# Fitting a nanobody to a DUF2325 protein

An arginine on a helix of the target, a DUF2325 domain-containing protein, meets aromatic, acidic and basic side chains of the starting nanobody all at once. Nearby, the nanobody's CDR3 loop pairs backbone to backbone with a target strand.

Target sequence: MSILLLGGMDRLERHYLNEANQRGINLKVFTKPTKEIGRKIGKVDAIVIFTDKVSHSIKHEIISFARAKGIPFFMYHSCGLCTLRKCLDSIKNLKQKGGLA

Starting nanobody: EVQLVESGGGVVQPGGSLRLSCAASGFTFRNNYLYWYRQAAGIERELIASIIGKILTYYADSVKGRFTISRDNSENTMYLQMNSLRAEDTGLYYCVKEVRIRGPGLKFMNLFHWGQGTLVTVSS

Folding the sequences together gives this model.
Amino acid sequence: MSILLLGGMDRLERHYLNEANQRGINLKVFTKPTKEIGRKIGKVDAIVIFTDKVSHSIKHEIISFARAKGIPFFMYHSCGLCTLRKCLDSIKNLKQKGGLA
Amino acid sequence: EVQLVESGGGVVQPGGSLRLSCAASGFTFRNNYLYWYRQAAGIERELIASIIGKILTYYADSVKGRFTISRDNSENTMYLQMNSLRAEDTGLYYCVKEVRIRGPGLKFMNLFHWGQGTLVTVSS
């Protein structure tokens, strides 16, 4: 399972990746403003957006990409590790129940 | 349980027409984002049309001017009228509904409910 994380804190990036790895998730993390994200990420099963760390323009771009590909997306207010853990666990649970199609 | 069932696929000659239907059960189309995707063998799914409400439509460049998406809320059904069909239009056509969910700690999640698909074959 591959997940794109958009936003979050630069200093937590290694920790985000560690949490995903512990769960068998391939996490791609973009904590800095990045244009043309659709060209850089390849195939992903879900998109997570930490909205307080993402510009409106970039958020709109990635939501349009998600809809073009039929990729589920999740938006959270906070960007801490507790939030990421809950997010990753929720996505895994949805995949097991067939809710991510 | 939410279900989407596509119908109307079949074999048709180039230049022909088909009308696909998507019947919903377990929910109503009211206030929903609705989509048609297609998938040819060995290729990623392609968004070909979407409709929000009665008027807000989108079409991929590959089908613009040939395909028309519509909905009938009284029948809880979405349609895709496909005209001037080409061999490139061959594929499995999916009806899809976007669902928005709120929850604790979660601002929103947007999930996609997929039908099983209906096969369209355009062959000479």
């Amino acid at each position: 399972m591959s997940i794109l994380l958009l936003g979050g804190m630069d200093r937590l990036e290694r920790h985000y990746l560690n949490e995903a790895n512990q769960r068998g998730i391939n996490l791609k993390v973009f904590t800095k403003p990045t244009k043309e994200i659709g060209r850089k990420i390849g195939k992903v099963d879900a998109i997570v957006i930490f909205t307080d760390k993402v510009s409106h323009s970039i958020k709109h771009e990635i939501i349009s990409f998600a809809r073009a590909k039929g990729i589920p997306f999740f938006m959270y207010h906070s960007c801490g590790l507790c939030t990421l853990r809950k997010c990753l666990d929720s996505i895994k649970n949805l995949k097991q129940k067939g809710g991510l199609a | 349980e939410v279900q989407l069932v596509e119908s109307g696929g079949g074999v048709v000659q180039p230049g022909g027409s088909l009308r696909l239907s998507c019947a919903a059960s377990g929910f109503t189309f009211r206030n929903n984002y609705l989509y048609w995707y297609r998938q040819a063998a060995g290729i990623e799914r392609e968004l070909i049309a979407s409709i929000i409400g009665k008027i807000l439509t989108y079409y991929a460049d590959s089908v613009k001017g040939r395909f028309t998406i519509s909905r009938d809320n009284s029948e809880n059904t979405m349609y895709l009228q496909m005209n001037s069909l080409r061999a490139e239009d061959t594929g499995l056509y999916y009806c899809v509904k976007e669902v928005r969910i709120r929850g604790p700690g979660l601002k929103f999640m947007n999930l996609f409910h997929w039908g099983q698909g209906t096969l369209v074959t355009v062959s000479s």

Every structure and binding outcome here comes from computation, with nothing measured. Residues are numbered sequentially along each chain, without an antibody scheme. Each step edits the template, the best nanobody so far, and its edits carry forward only if they improve on it.

## Step 1: N110D

Problem: In CDR3, N110 rests against target F73 and shares a backbone hydrogen bond with it. Would N110D be predicted to engage the target better than the template?

Solution: No, the template is predicted to bind far better. The variant has no reliable modelled pose, so its contacts are unknown. A charge may be costly to bury beside the aromatic ring.

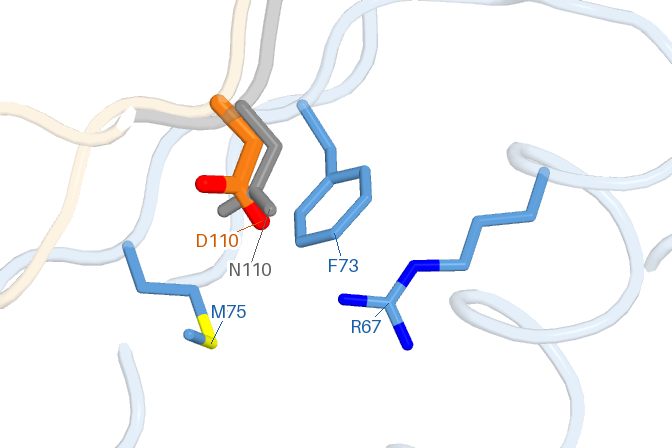
N110D is shown with the old side chain in gray, the new in orange, and target R67, F73 and M75 in blue. Dashes in these pictures mark polar contacts in a single prediction; only those that persist from model to model count as bonds in the text.

## Step 2: F108L

Problem: F108 in CDR3 touches target M75 and pairs with its backbone. Is predicted binding preserved, improved or reduced following F108L?

Solution: Improved, and F108L joins the template. Leucine keeps both interactions. Binder K107 and L111 gain contact with target T51 and L94 respectively, while binder Y33 leaves target R67. The smaller hydrophobic side chain may let the loop settle better.

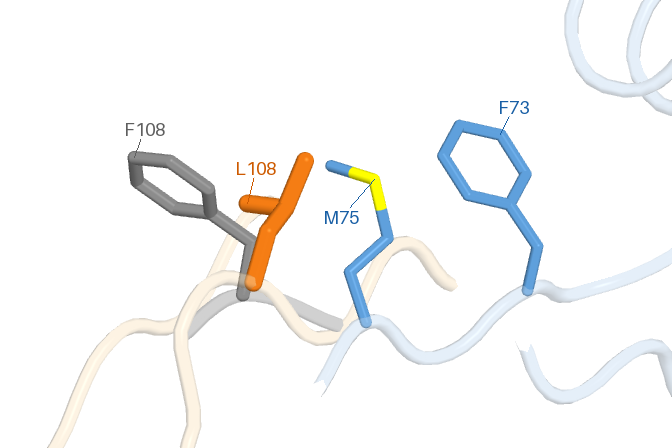
F108L is shown beside target F73 and M75.

## Step 3: Y35W/L108S

Problem: Y35 in CDR1 grazes target R67, and L108 lies against target M75. Does Y35W/L108S favor or disfavor modelled binding?

Solution: It disfavors it. W35 makes fuller contact with R67, but S108 retains only the backbone bond to M75. Lost hydrophobic packing is a plausible cause, though the two edits cannot be separated.

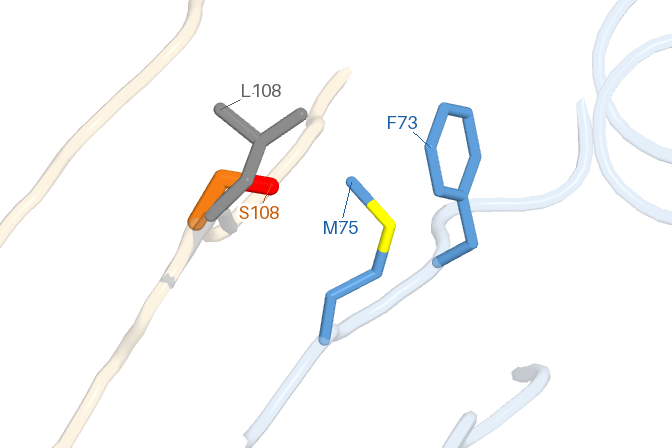
L108S appears with target F73 and M75.

## Step 4: M109V

Problem: M109 in CDR3 leans on target F74. Would the M109V variant be preferred over the template?

Solution: No, its predicted binding is much weaker. Valine still touches F74, so the contacts do not explain the drop. Branching next to the backbone may fit poorly here.

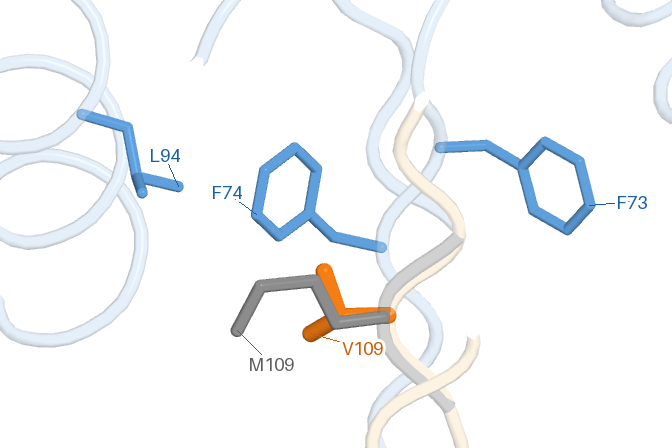
M109V is drawn with target F73, F74 and L94.

## Step 5: G105A/M109F

Problem: G105 in CDR3 brushes target Y76 and H77, while M109 meets target F74. What happens to predicted binding following G105A/M109F?

Solution: It falls sharply, and no dependable pose emerges. The ring may be too bulky, or the loop may need glycine's flexibility; either edit could be responsible.

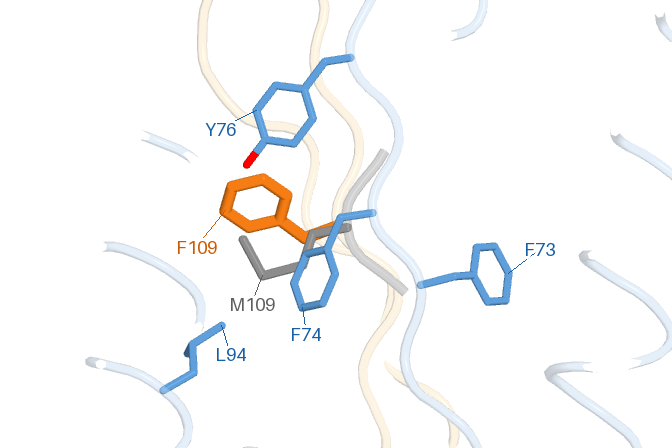
M109F is shown among target F73, F74, Y76 and L94.

## Step 6: N110L

Problem: N110 contacts target F73 through packing and a backbone bond. Comment on whether N110L favors or disfavors predicted binding.

Solution: It does neither, so N110 stays. Leucine keeps both interactions. Binder L108 gains contact with F73 as binder K107 loses target T51, changes that may offset each other.

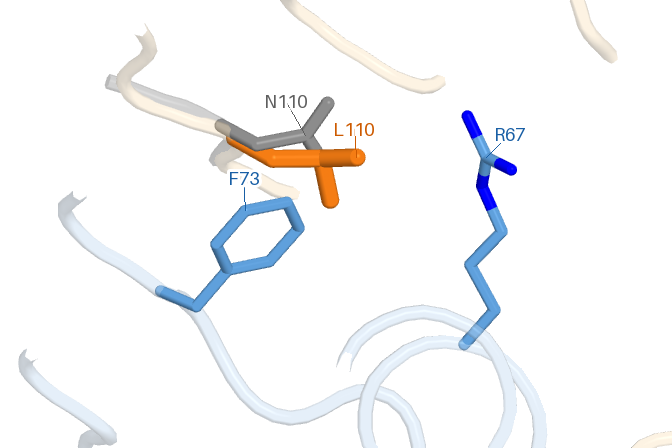
N110L appears beside target R67 and F73.

## Step 7: N110Y

Problem: N110Y replaces the small amide next to target F73 with an aromatic ring. Is this variant expected to outdo the template?

Solution: No, the template is far ahead in predicted binding. Y110 holds F73 and reaches target M75, and binder Y33 regains target R67. However, binder K107 loses its backbone bond to M75 and its proximity to target T51 and K59. The large ring may pry the paired strands apart.

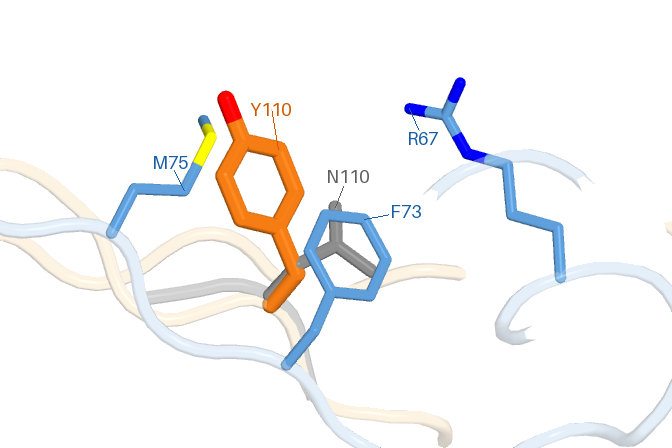
N110Y is drawn with target R67, F73 and M75.

## Step 8: N110V

Problem: N110V puts a short, branched side chain where asparagine meets target F73. Is computed binding preserved, improved or reduced?

Solution: Improved, and N110V is carried forward. The F73 interactions persist and binder L111 loses contact with target F74, so the contacts offer no clear explanation. Valine is compact, uncharged and inclined to form strands, which may distinguish it from the other residues tried here.

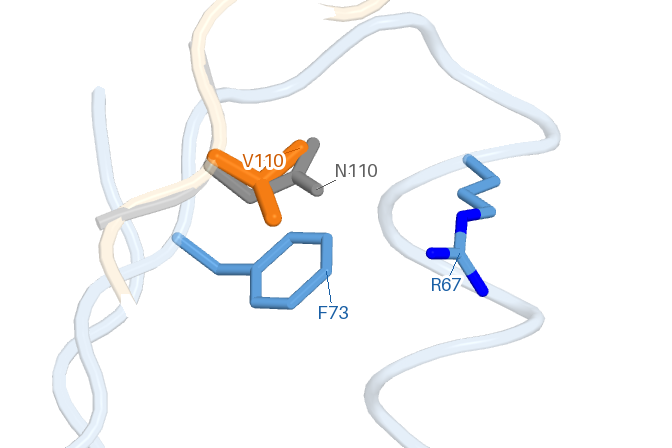
N110V is shown next to target R67 and F73.

## Step 9: R100Y/K107Q

Problem: In CDR3, R100 and K107 sit near like charges, target R67 and K59 respectively. K107 also touches target M75 and H77 and bonds to M75's backbone. Does R100Y/K107Q favor predicted binding?

Solution: It disfavors it. Both like-charge pairings vanish, and Q107 adds a hydrogen bond to target T51 and contact with target Y76. Yet Y100 finds no lasting partner, and framework L47 loses its backbone bond to target A68. That loss may outweigh the gains, though neither edit can be singled out.

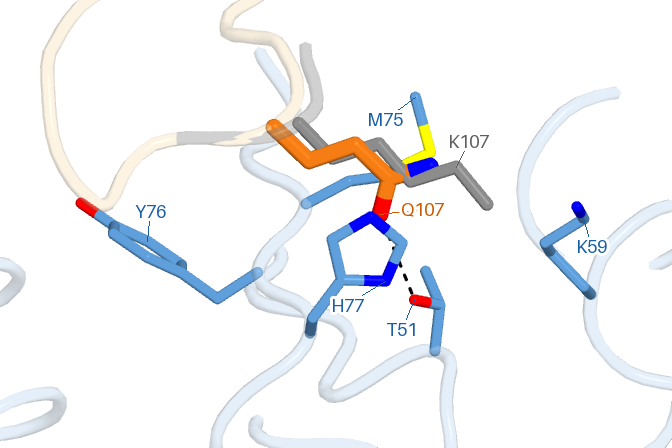
K107Q appears among target T51, K59, M75, Y76 and H77.

## Step 10: L106F

Problem: L106 in CDR3 rests on target Y76. Would L106F be preferred over the template?

Solution: No, the template is predicted to bind better. F106 still meets Y76 and binder L111 regains target F74, but binder L47 loses its backbone bond to target A68. Accommodating the ring may shift the nanobody.

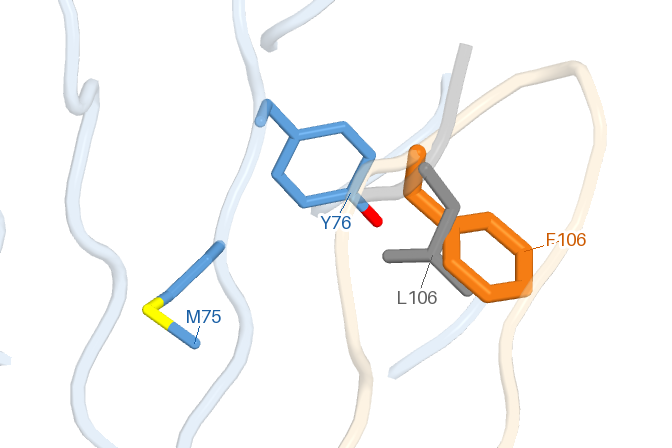
L106F is drawn beside target M75 and Y76.

## Step 11: F112L

Problem: F112 in CDR3 spans target R67, G70, I71 and P72. Is modelled binding preserved, improved or reduced following F112L?

Solution: Reduced. Leucine reaches only G70, and framework R45 loses its hydrogen bonds to the backbone of target K69 and G70, although binder L111 regains target F74. A broad ring probably covers this target loop better.

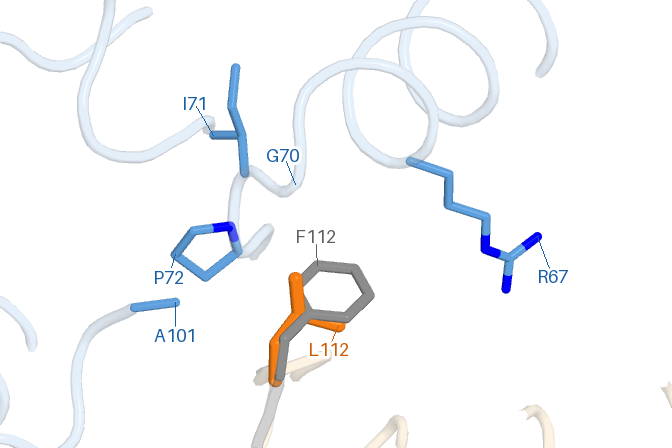
F112L is shown with target R67, G70, I71, P72 and A101.

## Step 12: L108G

Problem: L108 lies against target M75, with their backbones hydrogen bonded. Comment on how L108G affects predicted binding.

Solution: It strongly disfavors it. The backbone bond survives but the packing disappears, as with serine. This position seems to need a hydrophobic side chain, and glycine may also loosen the strand.

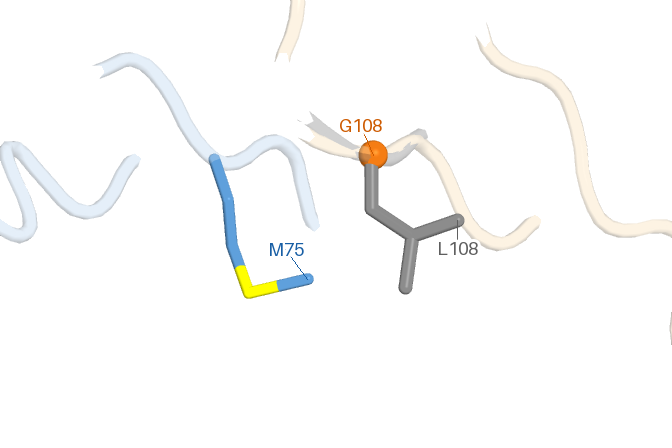
L108G appears next to target M75.

## Step 13: K107L

Problem: K107 sits near target K59, touches target M75 and H77, and pairs with M75's backbone. Would K107L engage the target better than the template?

Solution: No; neither is predicted to bind better, and K107 stays. Leucine removes the like-charge pairing and keeps the other interactions, suggesting that the repulsion costs little.

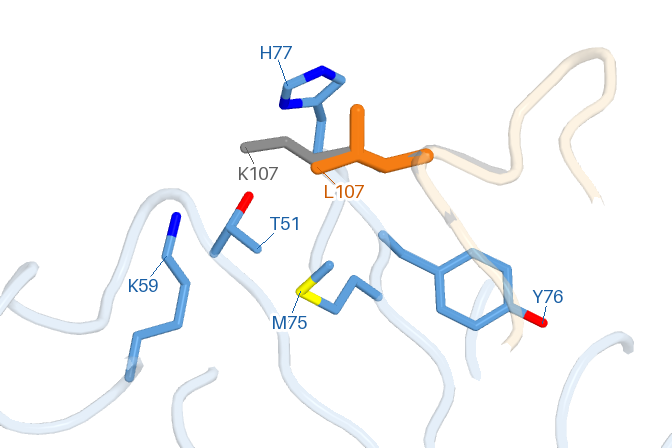
K107L is drawn among target T51, K59, M75, Y76 and H77.

## Step 14: L106D/F112Y

Problem: L106 contacts target Y76, and F112 covers target R67 and G70 through P72. How does predicted binding respond to L106D/F112Y?

Solution: It is reduced. D106 leaves Y76 and only skims target M75, while Y112 loses R67. Binder K107 and L111 pick up target Y76 and F74 respectively, but K107 loses both its packing and its backbone bond with M75. Aspartate may unseat this end of the strand, though tyrosine could also contribute.

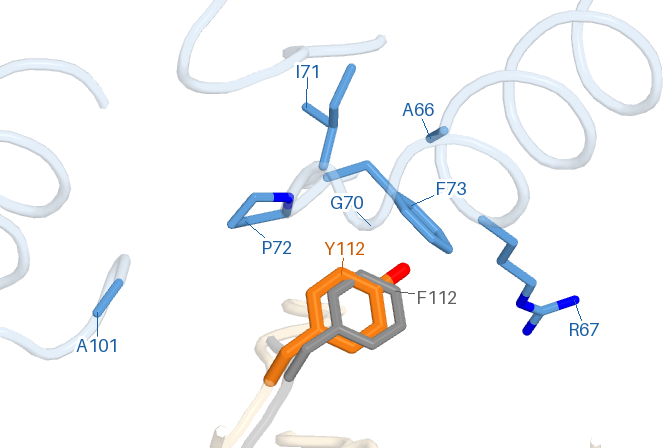
F112Y is shown with target residues including R67, G70, I71 and P72.

## Step 15: F29V/M109A

Problem: F29 in CDR1 has no persistent target contact, and M109 touches target F74. Does F29V/M109A favor or disfavor computed binding?

Solution: It favors it, and both edits enter the template. A109 still touches F74 and V29 has no steady partner, so the contacts leave the gain unexplained. Small, unbranched alanine may fit where valine and phenylalanine struggle, but an indirect effect of F29V is also possible.

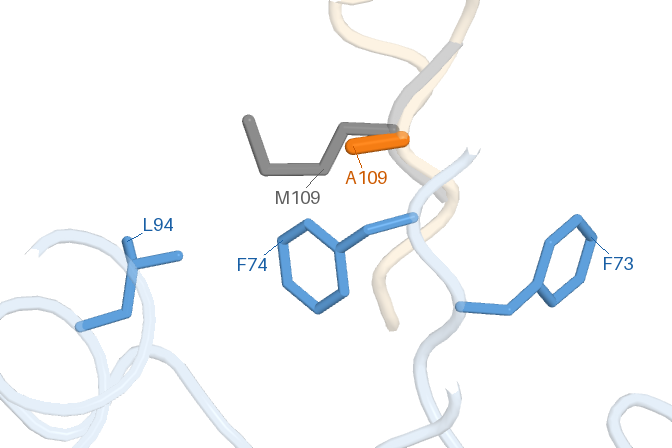
M109A appears with target F73, F74 and L94.

## Step 16: R100S/K107P

Problem: R100 lies near target R67. K107, near target K59, bonds to target M75's backbone and touches M75 and H77. Would R100S/K107P be preferred over the template?

Solution: No, the template is expected to bind better. S100 has no stable contact and P107 keeps only H77, although binder L111 gains target P72. Proline lacks a backbone amide hydrogen, which probably breaks the pairing with M75. Losing R100 may matter too.

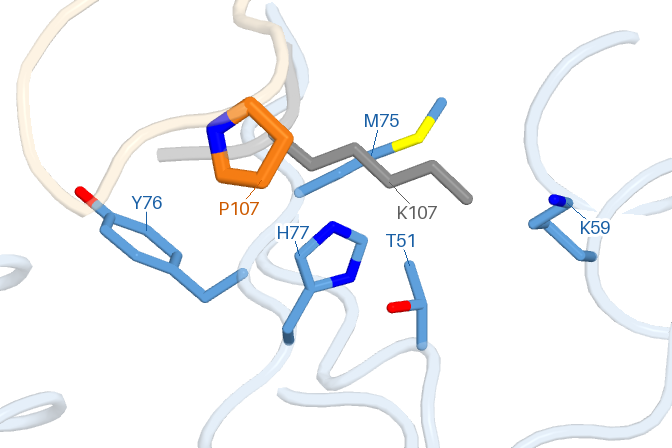
K107P is shown among target T51, K59, M75, Y76 and H77.

## Step 17: A109S

Problem: A109 sits against target F74. Is predicted binding preserved, improved or reduced following A109S?

Solution: Reduced. Serine keeps that contact, so the cause is not evident. Its hydroxyl may be poorly accommodated against the nonpolar ring.

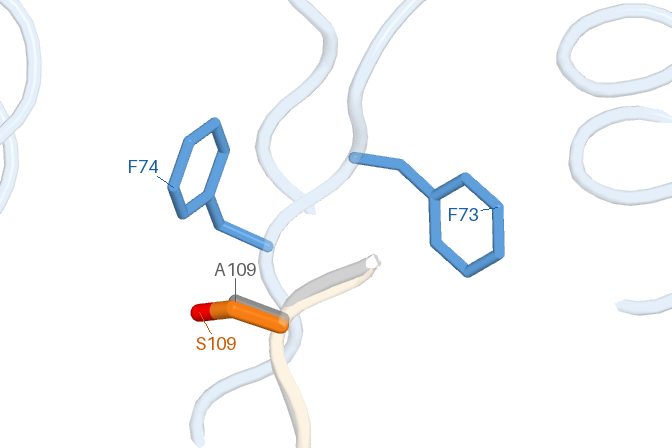
A109S is drawn beside target F73 and F74.

## Step 18: K107D

Problem: K107D reverses a charge near target K59, where lysine contacts target M75 and H77. Comment on whether it favors or disfavors modelled binding.

Solution: It does neither, and the template stands. Aspartate keeps the M75 backbone bond and existing packing, adding contact with target Y76 and a hydrogen bond to H77's backbone. The cost of shedding water from the carboxylate may cancel these gains.

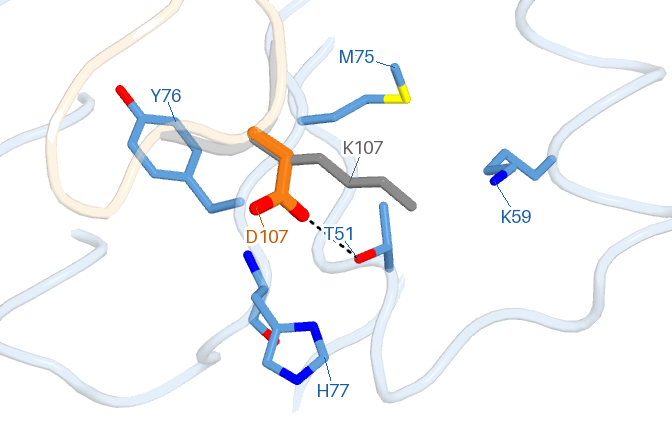
K107D appears among target T51, K59, M75, Y76 and H77.

## What this target wants from a binder

The best design overall carries F29V/F108L/M109A/N110V. It is predicted to bind far better than the starting nanobody, with a confidently modelled interface.

Final nanobody: EVQLVESGGGVVQPGGSLRLSCAASGFTVRNNYLYWYRQAAGIERELIASIIGKILTYYADSVKGRFTISRDNSENTMYLQMNSLRAEDTGLYYCVKEVRIRGPGLKLAVLFHWGQGTLVTVSS

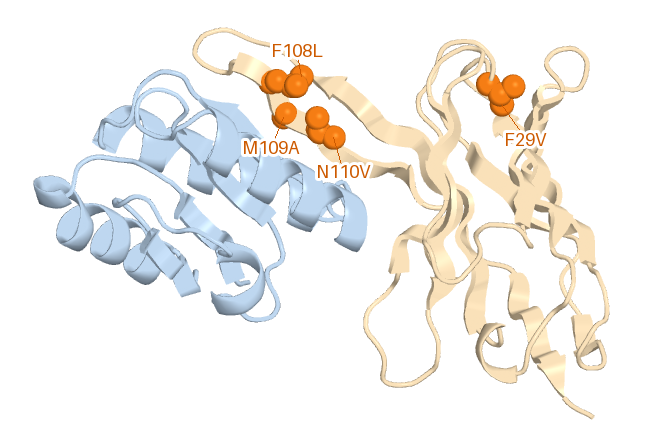
The final complex shows the target in pale blue and the binder in pale orange, with side chains that differ from the start as orange spheres.

The predictions favor a CDR3 that pairs with the target strand, with backbone bonds from binder 107 and 108 to target M75 and from binder 110 to target F73. Along this stretch they prefer leucine at 106 and 108, valine at 110 and, judging partly from a paired edit, alanine at 109. Phenylalanine at 112 covers the target loop from G70 to P72. Binder position 107 is tolerant, accepting lysine, leucine or aspartate.

Around this core, binder E44 and E98 form modelled salt bridges with target K69 and R67 respectively. Framework Y37, R45 and L47 hydrogen bond to the target backbone, while binder L111 meets target F74 and L94, and binder W114 meets target A101.

The predictions argue against aspartate or tyrosine at binder 110, valine or serine at 109, removing the hydrophobic side chain at 108, phenylalanine at 106 and leucine at 112. Relieving like-charge pairs brings no predicted gain in these variants, and both paired edits that replace binder R100 fare worse. Above all, the predictions favor compact nonpolar side chains that leave the backbone pairing intact.